A protein surface that mixes aromatic and aliphatic side chains with arginines poses a double problem: a partner must cover nonpolar groups without stripping water from charges it cannot pair. The target here, a DUF4440 domain-containing protein from Rhodothermales, presented such a site.

Target sequence: MLCAGTAGSAPSLAASPEHGEVKERVAPRDTAEAAVRGAIEALFDGMRAGDASAVREAFHDDARLFTATADSLRSGNIESFAEAVGSPRDQVWDERTYEVTVDIDGPMASAWVPYAFYLGDELSHCGVNAVQLVKGNGQWKILQLVDTRRTECDLPDSVTSPDGE

Starting minibinder, 82 residues: NEKQEALLKEAEELIKEIEALIKKIKKEYKGEDAKKLLKLRKKLLDVLENYAGKSPQKGWIYQMKLDAKEDTFAAVEAAQAQ

In silico complex, binder last:
């Protein structure tokens, strides 16, 4: 015979396992989450546009860029990357993302950003961007981006089709 | 300049050769193909080292393609060590 649940509020601790509020992290997140997602997409839109300035502006001044490979960590140079994006090129650099998740705590956010990188319409590689962002003066900037790269991709239709269906 | 254009063309040819050899090795592993693959990887790394800083766009593209193959290179190295 199960007793009726304890009706009273748990003393002091929000983590009361039986009756605590364990899933309440939503309300102001929807607007903040949209801003964080927008800051990440601004980087990828800058890449599609060949816009070096947009790429530079997506990153915090102290930002770091890394690629994790099988046995090593390769540091990227953000200015060199921005210059590459802004150079004349034959094909659009199109980083398509899917199933992005975002976690926010005040002025800090973290995002898990699976991606497929296309040179024009040709798939080059895929992986995940692990992104950390900070908010300053009302703007989110990328503080660190670590990506993985692989040629064997298991991608949803949303990124393999031009219309993203 | 002409030297940098030649390096870019060499990098492109090396990438295509590496990709073809990876497909061959995946169909039928042979030690001689594996040795050739690792030599081509080393040559491409040298080409990209001499190229980096002149035209960052294509240097970035070829480095990204090389990075995407590192799991394959690691597997081939492990097989050669046995």
């Amino acid at each position: 015979m199960l007793c009726a649940g304890t009706a009273g509020s748990a003393p002091s601790l929000a983590a009361s396992p039986e009756h605590g509020e364990v899933k309440e992290r939503v309300a102001p997140r929807d607007t903040a989450e949209a801003a964080v997602r927008g800051a990440i997409e601004a980087l990828f839109d800058g890449m599609r546009a060949g816009d070096a300035s947009a790429v530079r502006e997506a990153f915090h001044d102290d930002a770091r860029l890394f690629t994790a490979t099988a046995d090593s960590l390769r540091s990227g140079n953000i200015e060199s990357f921005a210059e590459a994006v802004g150079s004349p090129r034959d094909q659009v650099w199109d980083e398509r993302t899917y199933e992005v998740t975002v976690d926010i705590d005040g002025p800090m956010a973290s995002a898990w950003v699976p991606y497929a990188f296309y040179l024009g319409d040709e798939l080059s590689h895929c992986g995940v961007n692990a992104v950390q962002l900070v908010k300053g003066n009302g703007q989110w900037k990328i503080l660190q981006l670590v990506d993985t790269r692989r040629t064997e991709c298991d991608l949803p239709d949303s990124v393999t089709s031009p219309d993203g269906e | 300049n002409e030297k940098q254009e030649a390096l870019l063309k060499e990098a492109e040819e090396l990438i295509k050769e590496i990709e073809a050899l990876i497909k061959k090795i995946k169909k039928e592993y042979k030690g001689e193909d594996a040795k050739k693959l690792l030599k081509l990887r080393k040559k491409l790394l040298d080409v990209l080292e001499n190229y980096a800083g002149k035209s960052p766009q294509k240097g970035w593209i070829y480095q990204m393609k090389l990075d995407a193959k590192e799991d394959t290179f690691a597997a081939v190295e492990a097989a050669q060590a046995q």

All structures and effects came from computation, and none was measured experimentally. Each mutant was built on the best design so far, called the reference, and compared with it. Edits always refer to the binder.

## Mutant 1

The edits p.Gln57Phe/p.Ile61Leu/p.Ala68Val/p.Asp71Pro were predicted to impair binding severely. Binder Gln57 had hydrogen-bonded to the backbone of target Ser87, and binder Ile61 had rested against target Trp93 and Leu119. The mutant could not be placed reliably. Proline may have distorted helix 3, the main binding helix, but no edit was isolated.

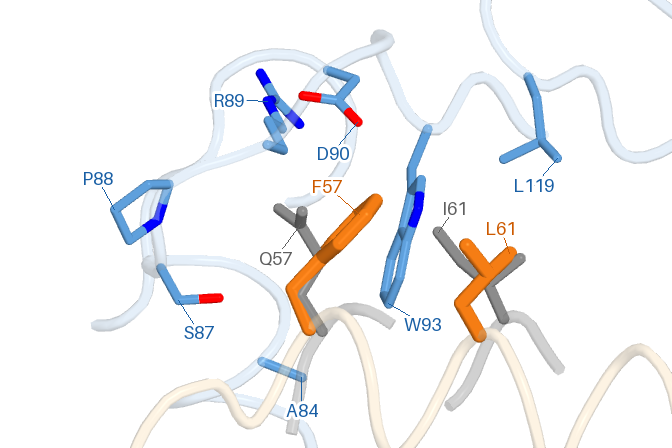
The edits p.Gln57Phe/p.Ile61Leu near target Ser87, Trp93 and Leu119, with old side chains gray, new ones orange and target residues blue. The close-ups each come from a single predicted structure, whose polar contacts are dashed; the text follows the consensus of the predictions, so the two can differ.

## Mutant 2

With p.Glu10Gln/p.Ala75Asp, predicted affinity rose, and this mutant became the reference. Neither position touched the target consistently before or after the change, so the contacts did not explain the gain.

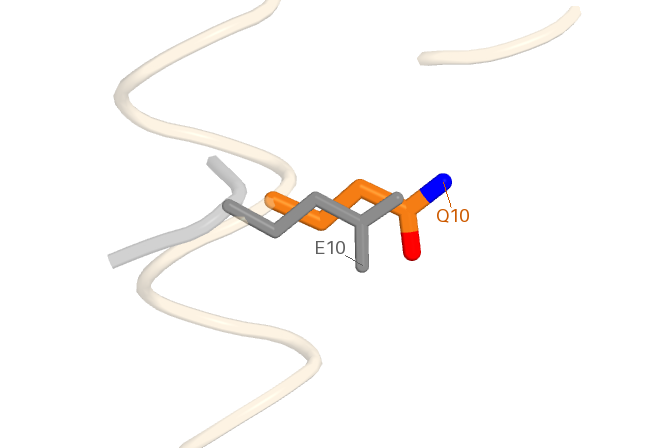
The edit p.Glu10Gln, with no target residue near enough to draw.

## Mutant 3

The p.Pro56Ser/p.Ile61Leu/p.Met64Leu/p.Glu70Lys mutant was a far poorer predicted binder. In the reference, binder Pro56 lay against target Ala84, while binder Met64 reached target Phe117, His125 and Arg149. No dependable complex emerged. Leucine kept positions 61 and 64 nonpolar but may have fitted badly, and lysine added positive charge facing an arginine-rich site.

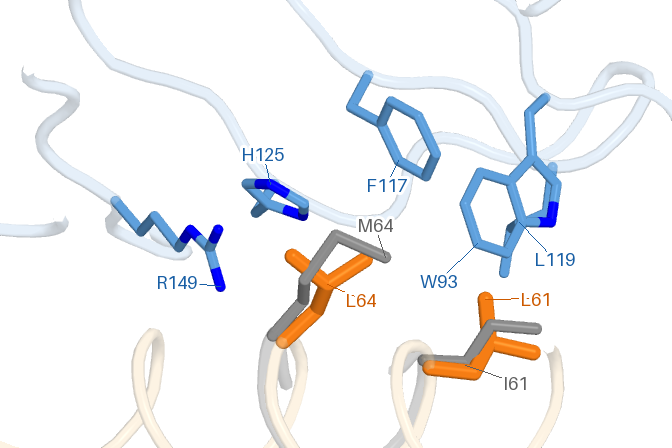
The edits p.Met64Leu/p.Ile61Leu beside target Trp93, Phe117, Leu119, His125 and Arg149.

## Mutant 4

The p.Glu49Lys/p.Lys69Tyr/p.Glu70Ile/p.Asp71Asn mutant outperformed the reference in silico and replaced it. Binder Asp71 had only grazed the target, whereas Asn71 hydrogen-bonded to the backbone of target Ala68, Ala70 and Arg149. An amide can donate hydrogen bonds as well as accept them, which plausibly suited this backbone.

Binder Ile70 kept contact with target Thr69 and added target Asp71, which might have repelled the former glutamate. Binder Tyr69 settled against target Thr151, which lysine had only brushed, while position 49 made no lasting contact. The credit could not be divided among these edits.

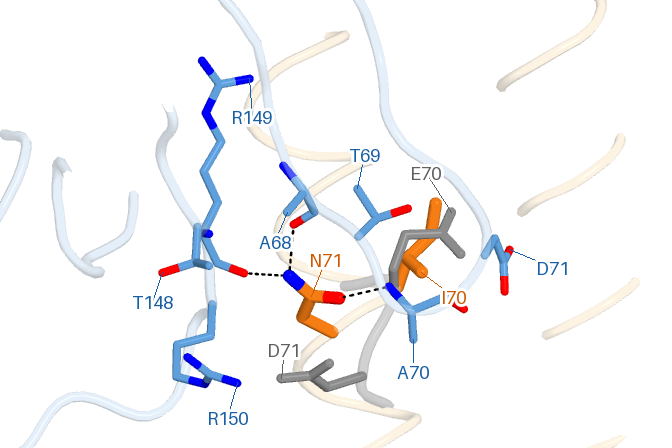
The edits p.Asp71Asn/p.Glu70Ile beside target Ala68, Thr69, Ala70, Asp71 and Arg149.

## Mutant 5

The edits p.Ile25Val/p.Val47Asp were predicted to improve binding and were carried forward. Neither position engaged the target steadily in either design. Elsewhere, binder Gln10 gained a hydrogen bond to target Arg74, binder Tyr51 met target Leu119, and binder Trp60 bonded to the backbone of target Ser80, although binder Arg41 lost a salt bridge to target Asp71. The helices may have settled differently.

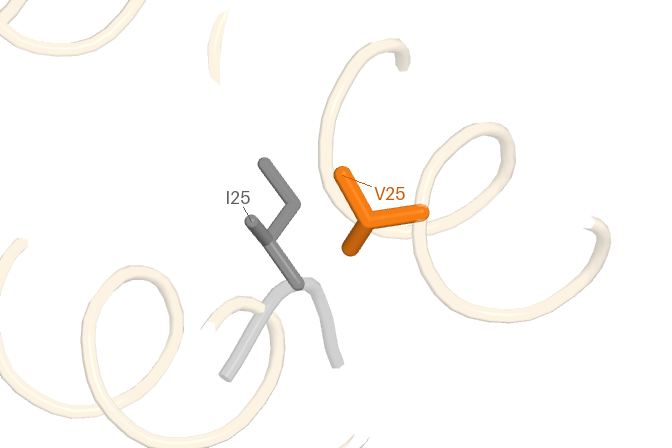
The edit p.Ile25Val, with the old binder overlaid on the new pose and no target residue close enough to show.

## Mutant 6

With p.Gln10Phe/p.Gln57His/p.Met64Val/p.Ala68Gly, predicted affinity fell sharply, and the binding orientation became uncertain. Both binder glutamines had supplied hydrogen bonds, and binder Ala68 had sat against target His125, Arg149 and Arg150. Valine and glycine probably left gaps, and glycine may also have loosened the helix.

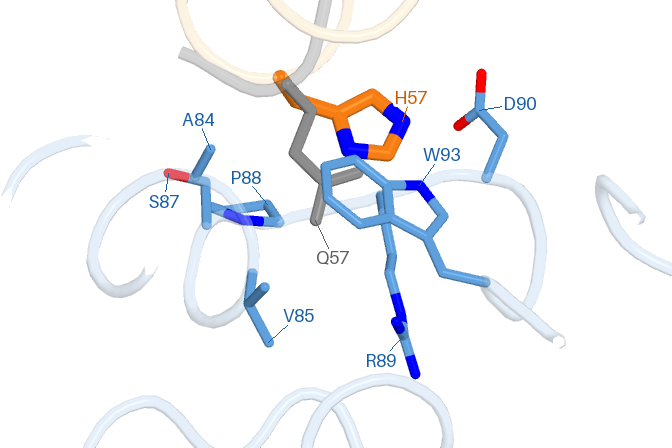
The edit p.Gln57His near target Ala84, Ser87, Arg89 and Trp93.

## Mutant 7

The p.Met64Lys/p.Asp75Glu mutant greatly underperformed in silico and gave no trustworthy complex. In the reference, binder Met64 lay among target Trp93, Phe117, His125 and Arg149, and binder Asp75 by now formed a salt bridge with target Arg150. Burying a positive charge beside an arginine was the likelier problem.

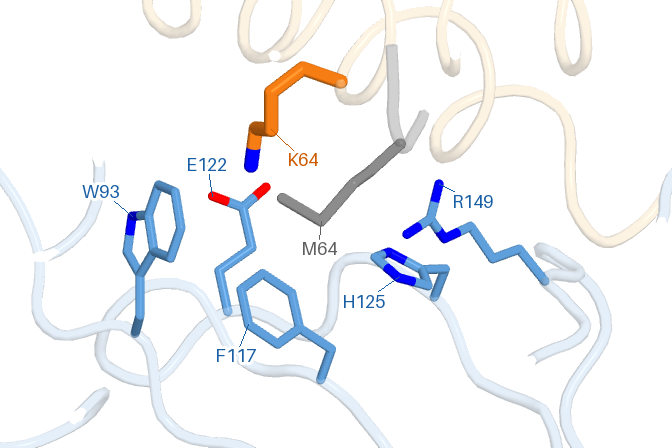
The edit p.Met64Lys, overlaid on the earlier design's pose, among target Trp93, Phe117, His125 and Arg149.

## Mutant 8

The edits p.Gln57Arg/p.Gln63Arg gave a much poorer predicted binder. Binder Arg57 added hydrogen bonds to the backbone of target Val85 and Gln91, but brought its charge close to target Arg89. Binder Arg63 lay against target Arg74, as glutamine had. Repulsion, together with the loss of the contacts gained in mutant 5, may have outweighed the new bonds.

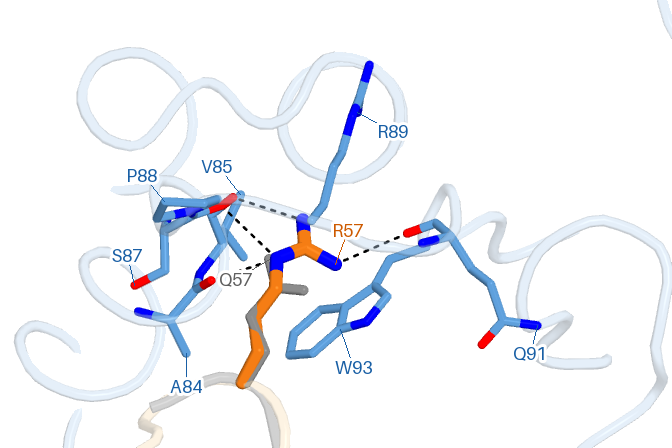
The edit p.Gln57Arg beside target Val85, Arg89, Gln91 and Trp93.

## Mutant 9

After p.Lys65Glu/p.Tyr69Ser/p.Ile70Val/p.Ala74Val, predicted affinity fell steeply, with no reliable placement. Binder Lys65 had hydrogen-bonded to target Ser124 and binder Tyr69 had covered target Thr151, whereas positions 70 and 74 were marginal. The charge reversal and the lost ring therefore seemed the likelier causes.

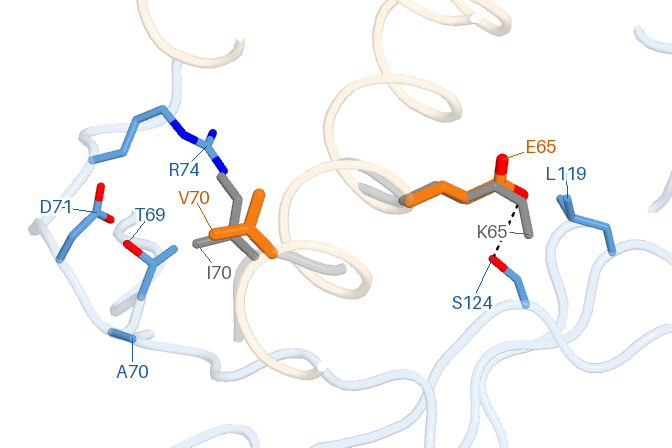
The edits p.Ile70Val/p.Lys65Glu near target Thr69, Asp71, Leu119 and Ser124.

## Mutant 10

The pair p.Met64Tyr/p.Asp67Gln was predicted to impair binding greatly. Binder Asp67 had formed salt bridges with target Arg74 and Arg149, which neutral glutamine cannot reproduce. A rigid tyrosine may also have crowded the space methionine filled, but the modelled complex was too uncertain to tell.

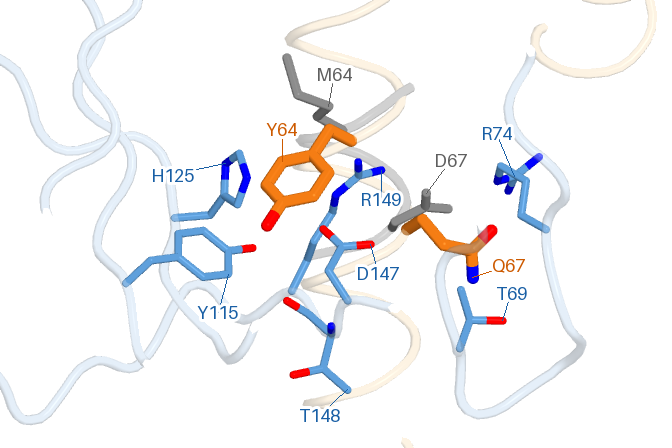
The edits p.Met64Tyr/p.Asp67Gln, overlaid on the earlier design's pose, near target Arg74, His125 and Arg149.

## Mutant 11

The p.Gln10Lys/p.Arg41Leu/p.Lys42Asp/p.Trp60Tyr mutant underperformed in silico. Binder Tyr60 still touched target Phe81 and Ala84 and reached target Trp93, but lacked tryptophan's hydrogen bonds to target Ser80. Binder Lys10 did not keep the bond to target Arg74, and positions 41 and 42 stayed off the interface. New salt bridges elsewhere apparently did not compensate.

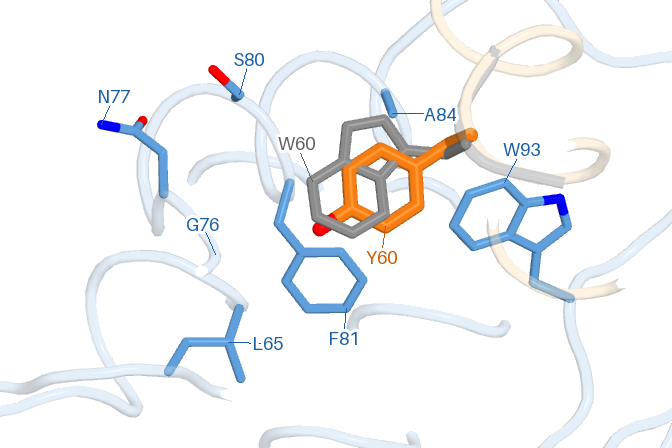
The edit p.Trp60Tyr beside target Ser80, Phe81, Ala84 and Trp93.

## Mutant 12

Combining p.Ile61Tyr/p.Tyr69Thr made a far poorer predicted binder, with no well-defined complex. Tyrosine may have been too bulky where binder Ile61 had met target Trp93 and Leu119, while threonine offered less surface to target Thr151.

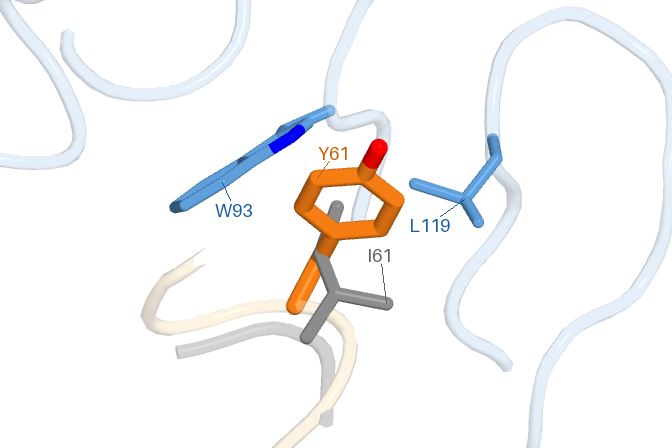
The edit p.Ile61Tyr with target Trp93 and Leu119.

## Mutant 13

With p.Leu40Phe/p.Ile61Tyr, predicted affinity fell far below that of the reference. Binder Tyr61 retained target Leu119 but lost target Trp93, and binder Pro56 left target Ala84. Position 40 gave up only a glancing contact with target Thr151. Together with mutant 12, this implicated tyrosine at 61, although it was never tested alone.

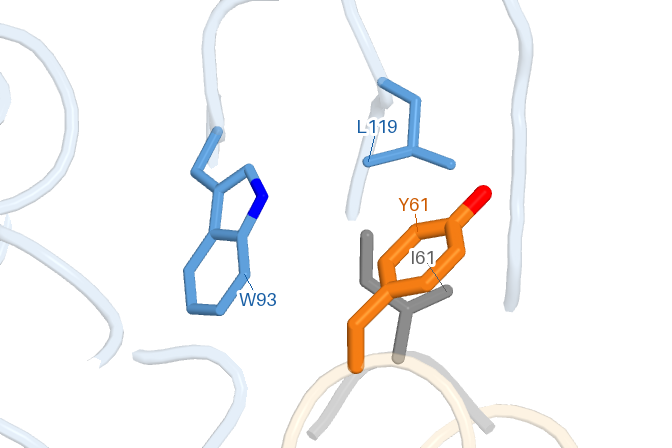
The edit p.Ile61Tyr in this mutant, next to target Trp93 and Leu119.

## Mutant 14

The edits p.Ser55Asn/p.Asp75Glu were predicted to impair binding. Binder Glu75 preserved the salt bridge to target Arg150, and Asn55, in a binder loop, newly grazed target Pro88. These local contacts did not explain the decline, though binder Gln10 lost target Arg74 and binder Tyr51 lost target Leu119.

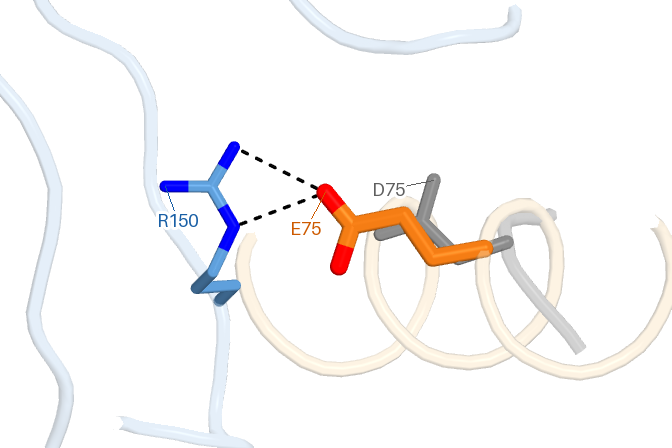
The edit p.Asp75Glu beside target Arg150.

## Mutant 15

The p.Gln63Asn/p.Asp75Asn mutant underperformed in silico by a wide margin. The shorter binder Asn63 no longer lay against target Arg74, and neutral binder Asn75 only skimmed target Arg150. The contacts gained in mutant 5 also disappeared. Lost reach and lost charge could both have contributed.

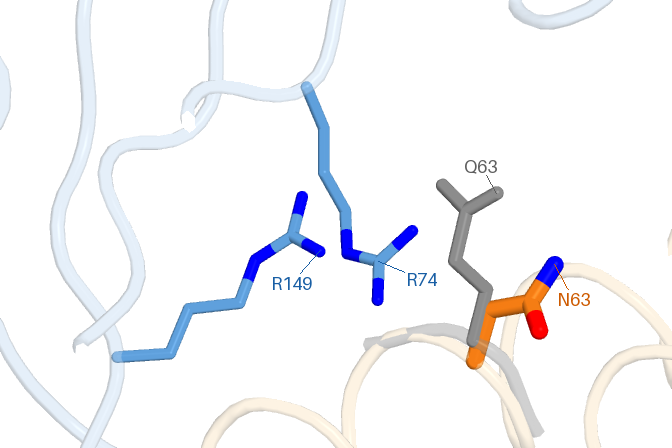
The edit p.Gln63Asn near target Arg74 and Arg149.

## The resulting design

Mutant 5 was best overall and a far better predicted binder than the start, with a confidently modelled interface. It carried p.Glu10Gln/p.Ile25Val/p.Val47Asp/p.Glu49Lys/p.Lys69Tyr/p.Glu70Ile/p.Asp71Asn/p.Ala75Asp.

Final sequence: NEKQEALLKQAEELIKEIEALIKKVKKEYKGEDAKKLLKLRKKLLDDLKNYAGKSPQKGWIYQMKLDAYINTFADVEAAQAQ

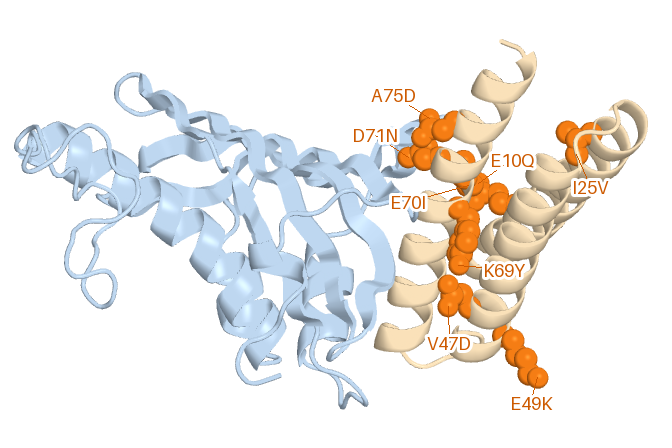
The final complex, with the target pale blue, the binder pale orange and side chains that differ from the start as orange spheres.

The predictions favored a binder whose helix 3 covered the target's nonpolar patch with a hydrogen-bonding aromatic at Trp60, a branched aliphatic at Ile61 and a flexible hydrophobe at Met64, flanked by compact Pro56 and Ala68. Acidic binder Asp67 and Asp75 paired with target Arg74, Arg149 and Arg150. The neutral amides of binder Gln57 and Asn71 engaged the target backbone, with binder Gln63, Lys65 and Tyr69 adding side contacts.

Because edits came in groups, individual preferences remained inferences. The predictions favored keeping this central face while adjusting its rim and the supporting helices. They disfavored positive charge at binder positions 57, 63 and 64, tyrosine at 61, neutralizing either aspartate, and adding proline or glycine within the binding helix.